# Shaping an antibody against ribosomal protein uL23

The surface this antibody covers on uL23, a protein of the bacterial large ribosomal subunit, is chemically mixed. Phenylalanines, isoleucines, a proline and a valine form a hydrophobic patch. Beside it lies a helix bearing a tyrosine and acidic side chains, with arginines and a lysine nearby.

Target sequence: MKFAEDIIFAPVVSEKTYDLIETSNTYTFMVDPRANKTEIRLAVAGIFDVTVLNVNTANRKGKVKRTGNVVAKRKSSKRAYVTLAAGDSIDIFGV

The binder is an antibody Fv, made of paired heavy-chain and light-chain variable domains.

Starting sequence: VH: EVTLKESGPALVKPTQTLTLTCTFSGFSLSALFYQVGWIRQPPGKALEWLANIDWRDRKIYNPSLKNRLTISKDTSKNQVVLTMTNMDPVDTATYYCARIAMDTIDVWGQGTMVTVSS VL: DIQMTQSPSSLSASVGDRVTITCLASEDIEGVLAWYQQKPGKAPKLLIYAARRLFSGVPSRFSGSGSGTDYTLTISSLQPEDFATYYCQQGYSYPWTFGGGTKVEIK

This is the structural model for those sequences.
């Protein structure tokens, strides 16, 4: 069993992720690539004391990076899109 | 109110090790998702990110200064310490500690000027 | 590393002018971009985060726009207190990098 803090690594903050908060009460997190949707839902609900309606996940492929003659692949990551019940929110900038 | 204050020597000789302490208040580095980082600015030049430490004790360093930087925290004292080895006159700069939220620096310390000269 | 190319490096403008500063990232940073203002002898302060979001307490004459690799800070009506150097910063990937700065001088 993983602690919630071992599953949710950081919020993802960008123009698109802020738009998701405003339009669909959906918060984006970088999460442990091995975590499933149920683990993510329980972790978010437990950390922030909110009701989670839905979790969607997406894997981000590692980017190929060239440094001189050496090609290196960046580590893959997993994002979670967590939709909260109406009236619930997470203060990402204040937490 | 969130504040951060840098302390350490104003003058360092070449080859010496610089130790800077950031003492902060108004938040805890044990609180989820916060980071404290260090940024420097040589006189009249652009800002350069140095290192971050986060609530999970994850440490991330600027690779251009790799092997010269060590960052650590003491959560009970609300302190973060940066150590930089083998100082050179080109390292003369104002050093800022800062709170990081959401990959953005939302609160800066006032900065401390460090001069590296004989 | 992601290079941030900021232009112009300096400009002079009159009070009331519309001022535009641009920041070009060497690769897509998905809007993970902040703008900072630094007055002489002072620490920087945050103006804009997530490309277009105004930080609390920042006057509404400041605005940010852009996506992908191209980002813009606009001051709609320059005020005397806006004399400063402005920096963009990407937070998309490590190492975090800053633009070279734009010094704004008020005539």
């Amino acid at each position: 069993m993983k602690f919630a803090e071992d599953i949710i690594f950081a919020p993802v903050v960008s123009e698109k992720t802020y738009d998701l908060i405003e339009t669909s009460n959906t918060y984006t997190f970088m999460v442990d690539p091995r975590a499933n949707k149920t683990e993510i839902r329980l972790a978010v609900a437990g950390i922030f004391d909110v009701t989670v309606l839905n979790v969607n996940t997406a894997n981000r492929k590692g980017k190929v990076k060239r440094t001189g003659n050496v090609v290196a692949k960046r580590k893959s990551s997993k994002r979670a899109y967590v939709t909260l019940a109406a009236g619930d929110s997470i203060d990402i900038f204040g937490v | 109110e969130v504040t951060l204050k840098e302390s350490g020597p104003a003058l360092v000789k070449p080859t010496q090790t610089l130790t800077l302490t950031c003492t902060f208040s108004g938040f805890s580095l044990s609180a989820l998702f916060y980071q404290v980082g260090w940024i420097r600015q040589p006189p009249g030049k652009a800002l350069e990110w140095l290192a971050n430490i986060d609530w999970r004790d994850r440490k991330i360093y600027n690779p251009s200064l790799k092997n010269r930087l060590t960052i650590s925290k003491d959560t009970s004292k609300n302190q973060v310490v940066l150590t930089m080895t083998n100082m050179d006159p080109v390292d003369t700069a104002t050093y800022y500690c800062a709170r990081i939220a959401m990959d953005t620096i939302d609160v800066w310390g006032q900065g401390t000027m460090v001069t590296v000269s004989s | 590393d992601i290079q941030m190319t900021q232009s112009p490096s300096s400009l002079s403008a009159s009070v009331g002018d519309r001022v535009t500063i641009t920041c070009l990232a060497s690769e897509d940073i998905e809007g993970v971009l902040a703008w900072y203002q630094q007055k002489p002898g002072k620490a920087p302060k945050l103006l804009i985060y997530a490309a277009r979001r105004l930080f609390s307490g920042v006057p509404s004459r400041f605005s940010g726009s852009g996506s992908g690799t191209d980002y813009t800070l606009t001051i709609s009506s320059l005020q005397p207190e806006d004399f400063a150097t402005y920096y963009c910063q990407q937070g998309y990937s490590y190492p975090w990098t800053f633009g070279g700065g734009t010094k704004v001088e008020i005539k």

Every structure and outcome here is a prediction, and none comes from a measurement. Residues are numbered sequentially along each chain, without an antibody numbering scheme. Each design is compared with the parent sequence, meaning the best one found up to that point.

## Design 1: heavy-chain Ala31 to Lys, light-chain Glu30 to Arg

With heavy-chain Ala31 to Lys in CDR-H1 and light-chain Glu30 to Arg in CDR-L1, the modelled interaction gets stronger. Position 31 has no steady contact before or after. Glu30 forms salt bridges with target Arg60 and Arg79, whereas Arg30 makes a backbone-to-backbone hydrogen bond with target Glu15.

The antibody also shifts, and heavy-chain Arg99 gains a hydrogen bond to the backbone of target Phe93. The new placement may outweigh the lost salt bridges, though this design cannot separate the mutations. Both carry forward.

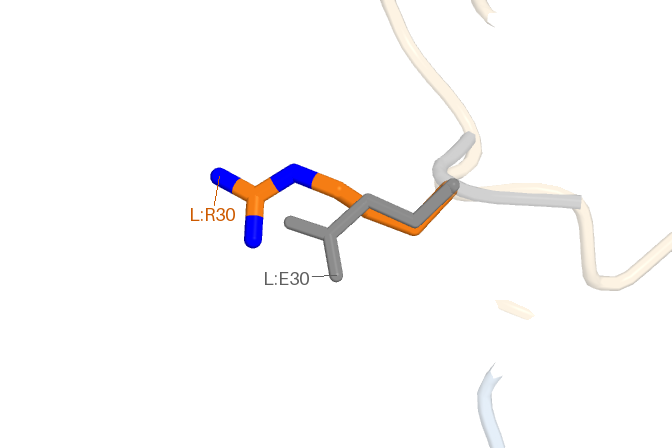
Light-chain Glu30 (gray) to Arg (orange), with the old binder laid onto the new pose and no target residue (blue in other close-ups) near enough to draw. Each close-up shows one of several predicted models, with close polar atoms joined by dashes; the description keeps to bonds found in a majority of the models.

## Design 2: heavy-chain Asp106 to Met, light-chain Ser56 to Val

Heavy-chain Asp106 to Met and light-chain Ser56 to Val are together expected to reduce affinity sharply. In the parent sequence, Asp106 in CDR-H3 rests against target Phe93, while Ser56 in CDR-L2 has no stable contact. The variant cannot be placed reliably on the target, so the cause stays open.

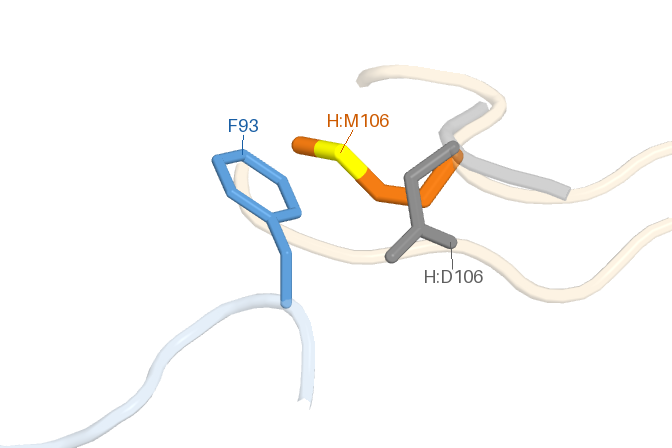
Heavy-chain Asp106 to Met beside target Phe93, with the variant laid onto the earlier pose.

## Design 3: light-chain Tyr49 to Lys

Changing light-chain Tyr49 to Lys is expected to give a weaker binder. Although it belongs to the framework, Tyr49 lies against target Tyr18 and Phe93. No dependable arrangement emerges for the variant, but a flexible, charged lysine is plausibly a poor substitute for a ring among aromatic neighbours.

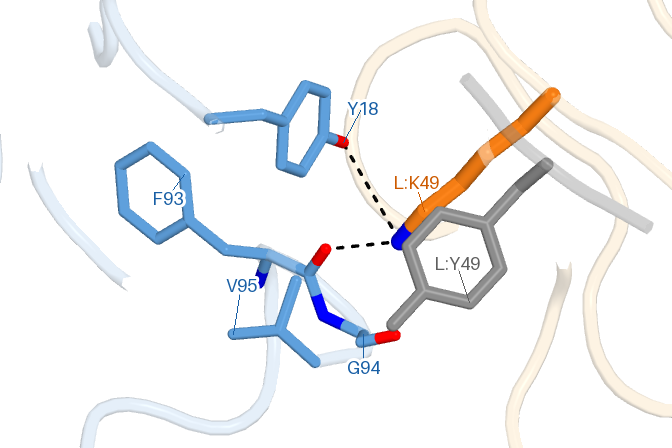
Light-chain Tyr49 to Lys, with target Tyr18, Phe93, Gly94 and Val95.

## Design 4: heavy-chain Met102 to Trp

Heavy-chain Met102 to Trp, in CDR-H3, is expected to enhance affinity. Methionine touches target Pro11, Val13 and Ile92. Tryptophan keeps those partners and also reaches target Tyr27, Phe29 and Ile90, suggesting that its broad ring fills the hydrophobic patch more completely. Nearby packing adjusts, with heavy-chain Phe33 gaining target Ile8 and Ala10 and heavy-chain Leu32 losing target Phe48. Trp102 joins the parent sequence.

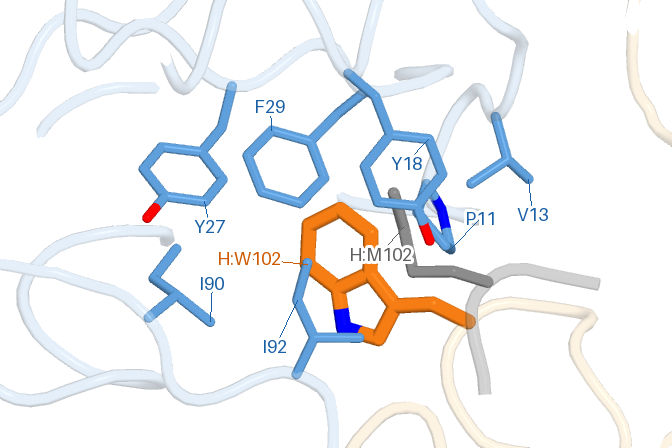
Heavy-chain Met102 to Trp among target Pro11, Val13, Tyr27, Phe29, Ile90 and Ile92.

## Design 5: heavy-chain Ile60 to Tyr

After heavy-chain Ile60 to Tyr in CDR-H2, the modelled interaction gets stronger. Neither side chain steadily touches the target. Heavy-chain Trp55 trades target Glu5 for Ala10, which hints at an indirect effect on the loop, but the contacts offer no clear explanation. Tyr60 is kept.

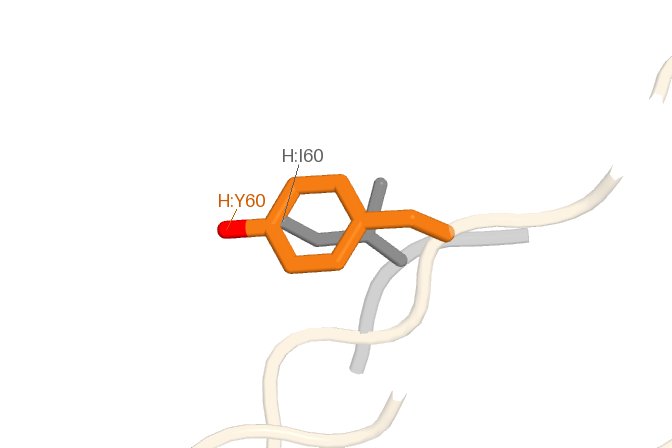
Heavy-chain Ile60 to Tyr, with no target residue close enough to draw.

## Design 6: light-chain Tyr92 to Asp

Light-chain Tyr92 to Asp, in CDR-L3, is expected to make a much weaker binder. Tyr92 has no steady partner in the parent sequence, and Asp92 gains a salt bridge with target Arg60. However, heavy-chain Arg99 loses its hydrogen bond to the backbone of target Phe93, and light-chain Arg30 approaches the similarly charged target Arg79. These costs may exceed the value of the new bridge.

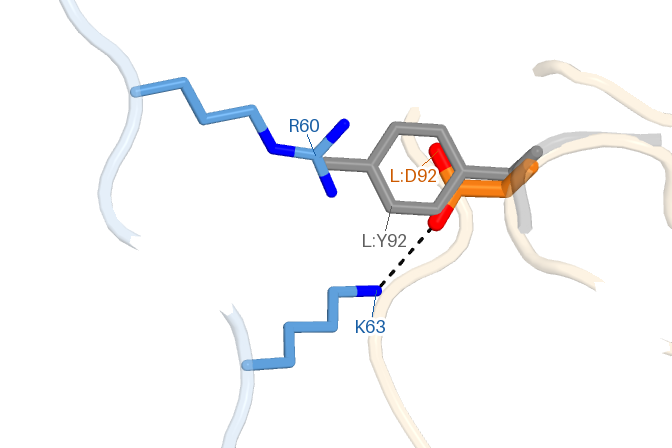
Light-chain Tyr92 to Asp near target Arg60 and Lys63, with the old binder laid onto the new pose.

## Design 7: light-chain Arg30 to Asp and Ser93 to Asp

With light-chain Arg30 to Asp and Ser93 to Asp, the modelled interaction gets much weaker. Position 30 exchanges its backbone hydrogen bond with target Glu15 for a salt bridge with target Arg79. Position 93, in CDR-L3, has no lasting contact either way. Pairing opposite charges apparently does not compensate for what the mutations disturb.

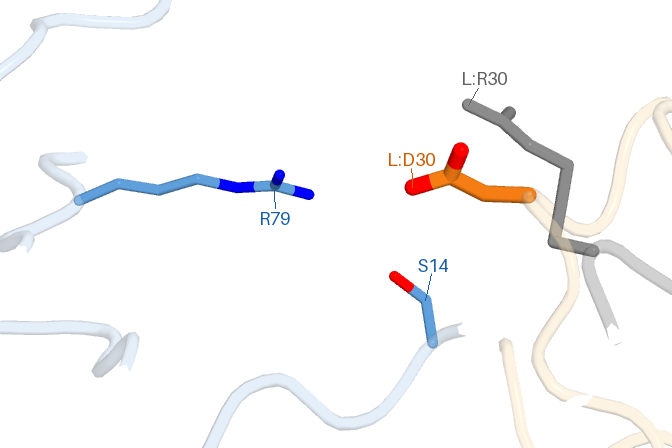
Light-chain Arg30 to Asp, with target Ser14 and Arg79.

## Design 8: heavy-chain Phe33 to Trp, light-chain Arg53 to Phe

Combining heavy-chain Phe33 to Trp with light-chain Arg53 to Phe is expected to reduce affinity greatly. Phe33 in CDR-H1 nestles among target Ile8, Ala10, Pro11, Phe29 and Phe48. Arg53 in CDR-L2 contacts target Tyr18 and forms salt bridges with target Asp19 and Glu22. The variant's placement is uncertain. Tryptophan may crowd a snug site, and phenylalanine cannot pair with acids, so either could be responsible.

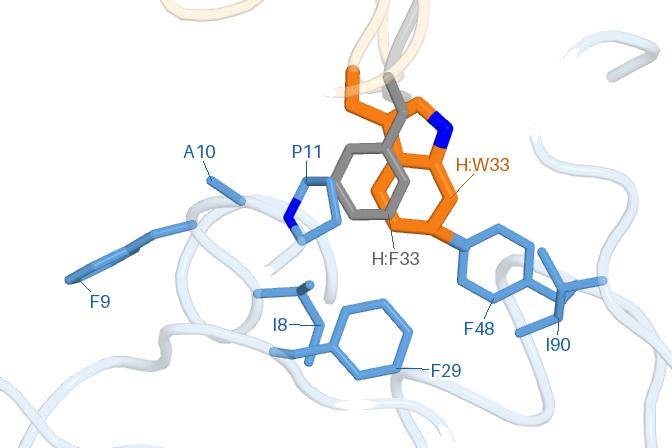
Heavy-chain Phe33 to Trp among target Ile8, Ala10, Pro11, Phe29 and Phe48.

## Design 9: light-chain Arg30 to Glu

Light-chain Arg30 to Glu restores the starting residue, and the modelled interaction gets far weaker. The backbone hydrogen bond with target Glu15 disappears, leaving Glu30 only grazing target Ser14 and Glu15. This single mutation shows that arginine matters in this background. Since glutamate has the same backbone atoms, the side chain probably acts by influencing where the loop sits.

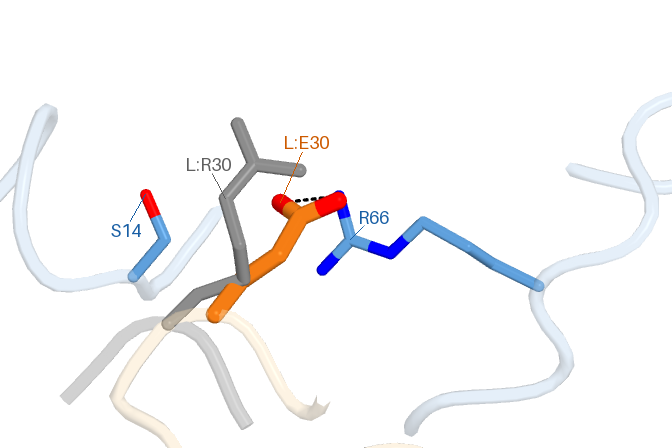
Light-chain Arg30 to Glu, with target Ser14 and Arg66.

## Design 10: heavy-chain Arg56 to Trp, light-chain Arg53 to Ser

The design carrying heavy-chain Arg56 to Trp and light-chain Arg53 to Ser is expected to be a much weaker binder. Arg56 in CDR-H2 only brushes target Glu5, while Arg53 engages target Tyr18, Asp19 and Glu22. Losing the positive charge beside that acidic helix is a plausible cause, but the mutations are paired and the modelled complex is unreliable.

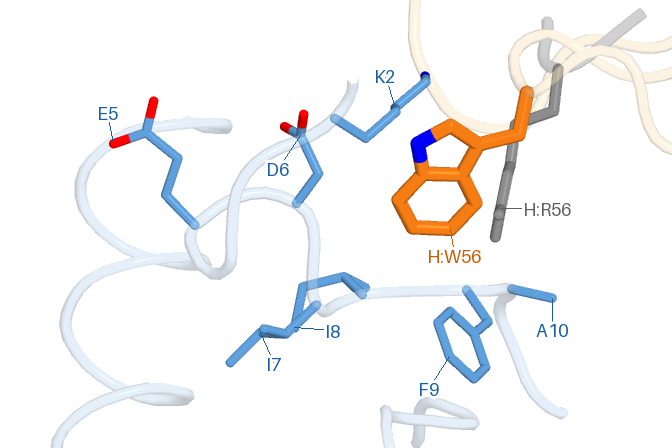
Heavy-chain Arg56 to Trp near target Lys2 and the stretch from Glu5 to Ala10.

## Design 11: heavy-chain Asp103 to Tyr, light-chain Tyr92 to Asp

Together, heavy-chain Asp103 to Tyr and light-chain Tyr92 to Asp are expected to enhance affinity. Asp103 in CDR-H3 touches target Val13 and hydrogen-bonds to target Tyr18, whereas Tyr103 lies against target Pro11 and Val13. Position 92 has no steady contact in either form. Heavy-chain Tyr34 and Arg56 gain hydrogen bonds to the backbones of target Ile92 and Ile8, respectively, and heavy-chain Trp102 reaches target Phe48.

Design 6 differs from this one only at position 103, so the comparison credits Tyr103, whose ring probably suits the hydrophobic patch better than a charge. Both mutations carry forward.

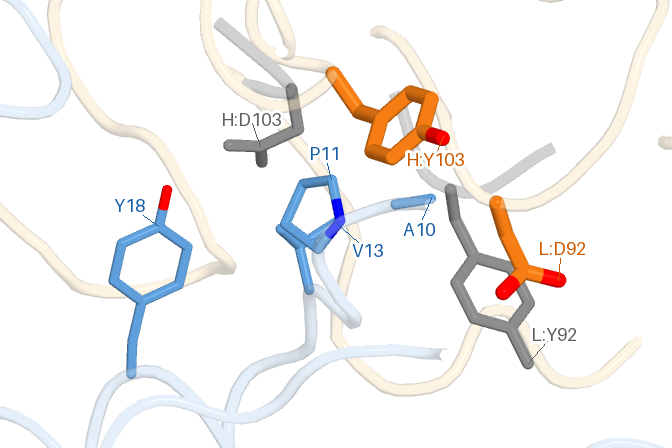
Heavy-chain Asp103 to Tyr and light-chain Tyr92 to Asp, with target Ala10, Pro11, Val13 and Tyr18.

## Design 12: light-chain Ser93 to Asp

With light-chain Ser93 to Asp alone, the modelled interaction gets much weaker. Serine has no steady partner, while aspartate forms a salt bridge with target Arg74, and light-chain Asp92 pairs with target Lys63. Yet light-chain Arg30 also nears that positive lysine, heavy-chain Phe33 loses target Ile8, and heavy-chain Tyr34 loses its bond to target Gly94. The new charge pairs may draw the antibody away from better contacts.

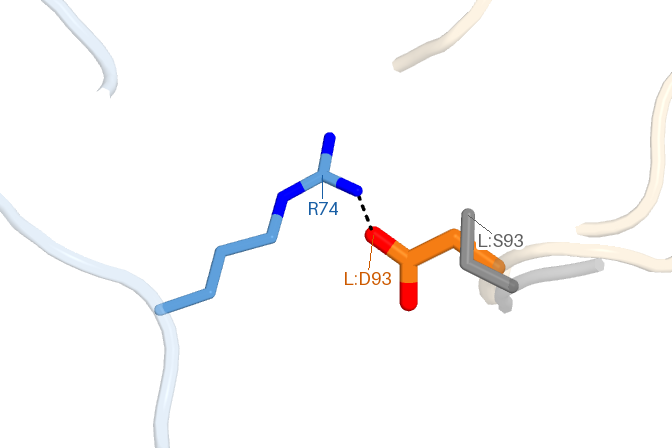
Light-chain Ser93 to Asp beside target Arg74, with the old binder laid onto the new pose.

## Design 13: light-chain Arg30 to Glu

On the updated parent sequence, light-chain Arg30 to Glu is expected to reduce affinity steeply. Arg30 holds its backbone bond to target Glu15 but sits near the positive target Arg79. An acid looks like a natural remedy for that repulsion, yet the variant finds no convincing position on the target.

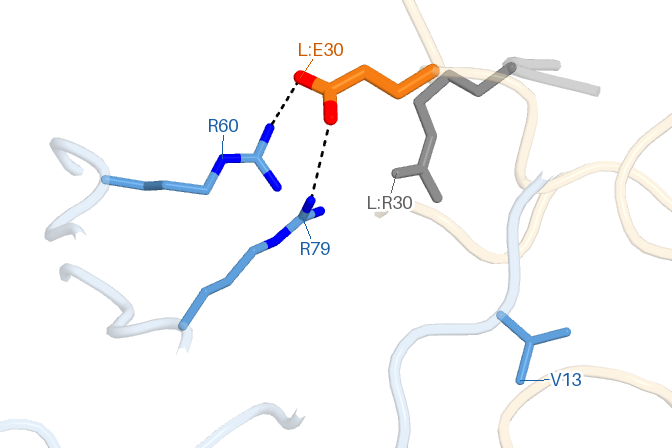
Light-chain Arg30 to Glu, with target Val13, Arg60 and Arg79.

## Design 14: heavy-chain Tyr34 to Trp

Heavy-chain Tyr34 to Trp, in CDR-H1, is expected to yield a far weaker binder. Tyrosine hydrogen-bonds to the backbone of target Ile92 and Gly94. Tryptophan instead leans on target Gly94 and Val95, and heavy-chain Trp102 loses target Phe48. Extra ring surface seems a poor exchange for a well-placed hydroxyl.

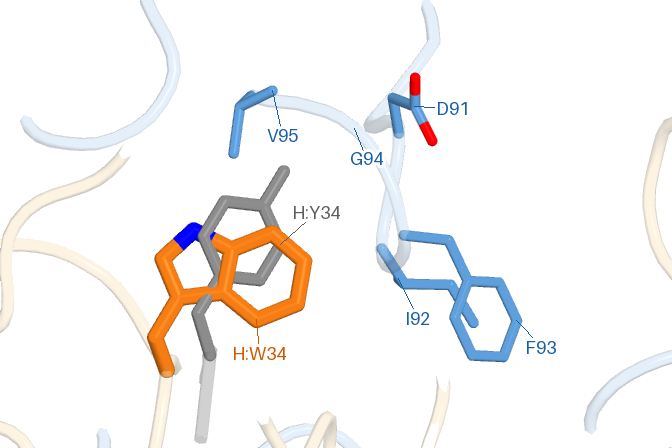
Heavy-chain Tyr34 to Trp beside the target stretch from Asp91 to Val95.

## Design 15: heavy-chain Leu32 to Ile, light-chain Arg30 to Asp

When heavy-chain Leu32 to Ile accompanies light-chain Arg30 to Asp, the modelled interaction gets much weaker. In the parent sequence, Leu32 in CDR-H1 touches target Glu5 and Ile47, and Arg30 bonds to the backbone of target Glu15. The new contacts are too uncertain to read. The result fits the other acids at position 30, leaving the effect of isoleucine unknown.

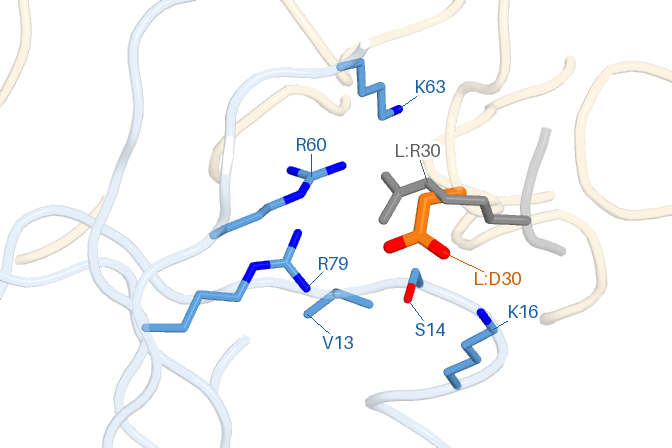
Light-chain Arg30 to Asp, with target Val13, Ser14, Lys16, Arg60, Lys63 and Arg79.

## Design 16: light-chain Arg30 to Asp and Ser93 to Asp

Light-chain Arg30 to Asp and Ser93 to Asp, now alongside light-chain Asp92, are expected to reduce affinity substantially. Of the original pair, only Arg30 has a steady bond, to target Glu15, and no trustworthy complex emerges for the variant. Clustered negative charge may unsettle these loops, although design 7 also fares badly without Asp92.

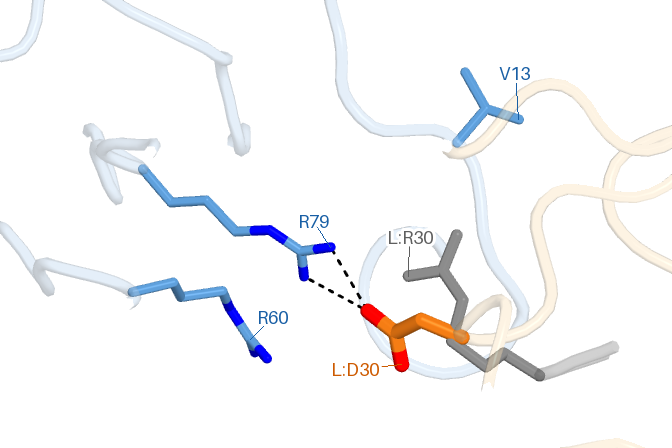
Light-chain Arg30 to Asp near target Val13, Arg60 and Arg79.

## Design 17: heavy-chain Trp55 to Phe

Heavy-chain Trp55 to Phe, in CDR-H2, is expected to produce a weaker binder. Tryptophan rests on target Ala10, while the smaller ring only skims target Phe9. Heavy-chain Tyr34 also loses its bond to target Ile92, and light-chain Arg52 its salt bridge with target Glu15. The larger ring may help seat the whole antibody.

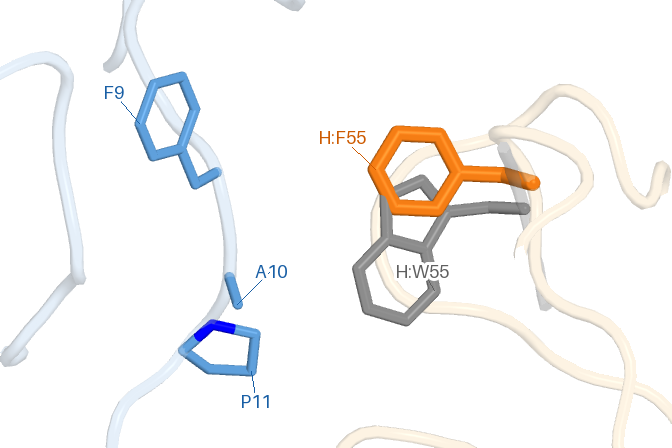
Heavy-chain Trp55 to Phe, with target Phe9, Ala10 and Pro11.

## Design 18: heavy-chain Asp106 to Asn, light-chain Arg30 to Glu

With heavy-chain Asp106 to Asn and light-chain Arg30 to Glu, the modelled interaction gets far weaker. The parent residues contact target Phe93 and Glu15, respectively, and the variant has no well-defined placement. Glu30 alone causes a large predicted loss in design 13, so little can be concluded about asparagine.

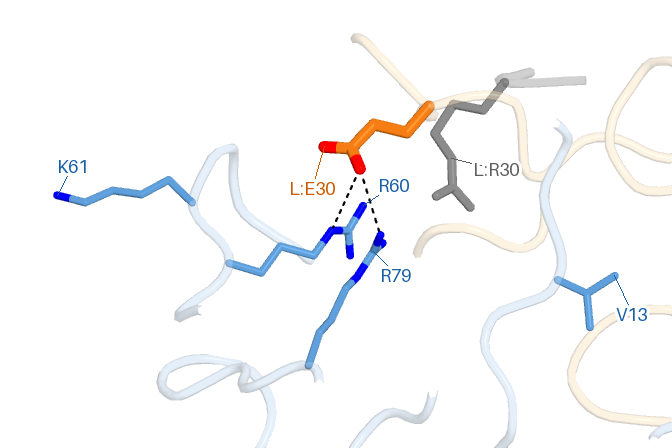
Light-chain Arg30 to Glu, with target Val13, Arg60, Lys61 and Arg79.

## The resulting antibody

Design 11 is the best overall. It carries heavy-chain Ala31 to Lys, Ile60 to Tyr, Met102 to Trp and Asp103 to Tyr, plus light-chain Glu30 to Arg and Tyr92 to Asp. It is expected to be a much stronger binder than the starting antibody, and its interface is predicted with moderate confidence.

Final sequence: VH: EVTLKESGPALVKPTQTLTLTCTFSGFSLSKLFYQVGWIRQPPGKALEWLANIDWRDRKYYNPSLKNRLTISKDTSKNQVVLTMTNMDPVDTATYYCARIAWYTIDVWGQGTMVTVSS VL: DIQMTQSPSSLSASVGDRVTITCLASEDIRGVLAWYQQKPGKAPKLLIYAARRLFSGVPSRFSGSGSGTDYTLTISSLQPEDFATYYCQQGDSYPWTFGGGTKVEIK

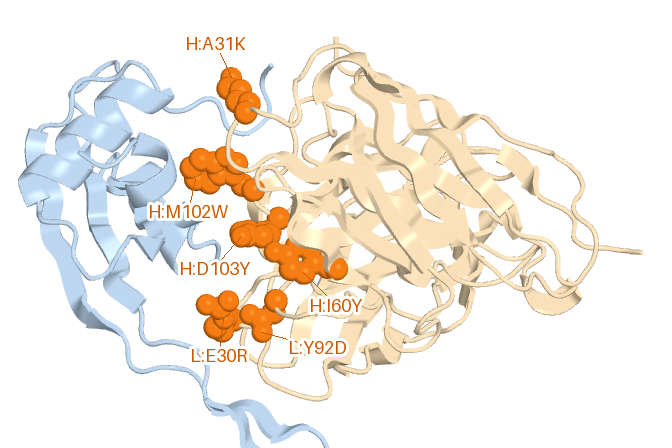
The whole final complex, with the target in pale blue, the binder in pale orange and side chains that differ from the start as orange spheres.

## What uL23 wants from a binder

The predictions favor large aromatic residues over the hydrophobic patch. Heavy-chain Trp102 and Tyr103 cover target Pro11 and Val13, with Trp102 extending to target Tyr27, Phe29 and Ile90. Heavy-chain Phe33 and Trp55 cover the area around target Ala10, and light-chain Tyr49 meets target Tyr18 and Phe93.

Around that core, the preferred models use specific polar contacts. Heavy-chain Tyr34 and Arg99 hydrogen-bond to the target's C-terminal backbone, while light-chain Arg52 and Arg53 answer target Glu15, Asp19 and Glu22. Arginine is favored at light-chain position 30 and tyrosine at heavy-chain position 60, though direct contacts do not fully explain either.

The predictions argue against acids at light-chain positions 30 and 93, lysine at light-chain 49, tryptophan at heavy-chain 34 and phenylalanine at heavy-chain 55. Mutations that add salt bridges to the target's basic residues repeatedly weaken the modelled interaction, so fuller coverage of the hydrophobic patch, with the surrounding hydrogen bonds intact, is the more promising route.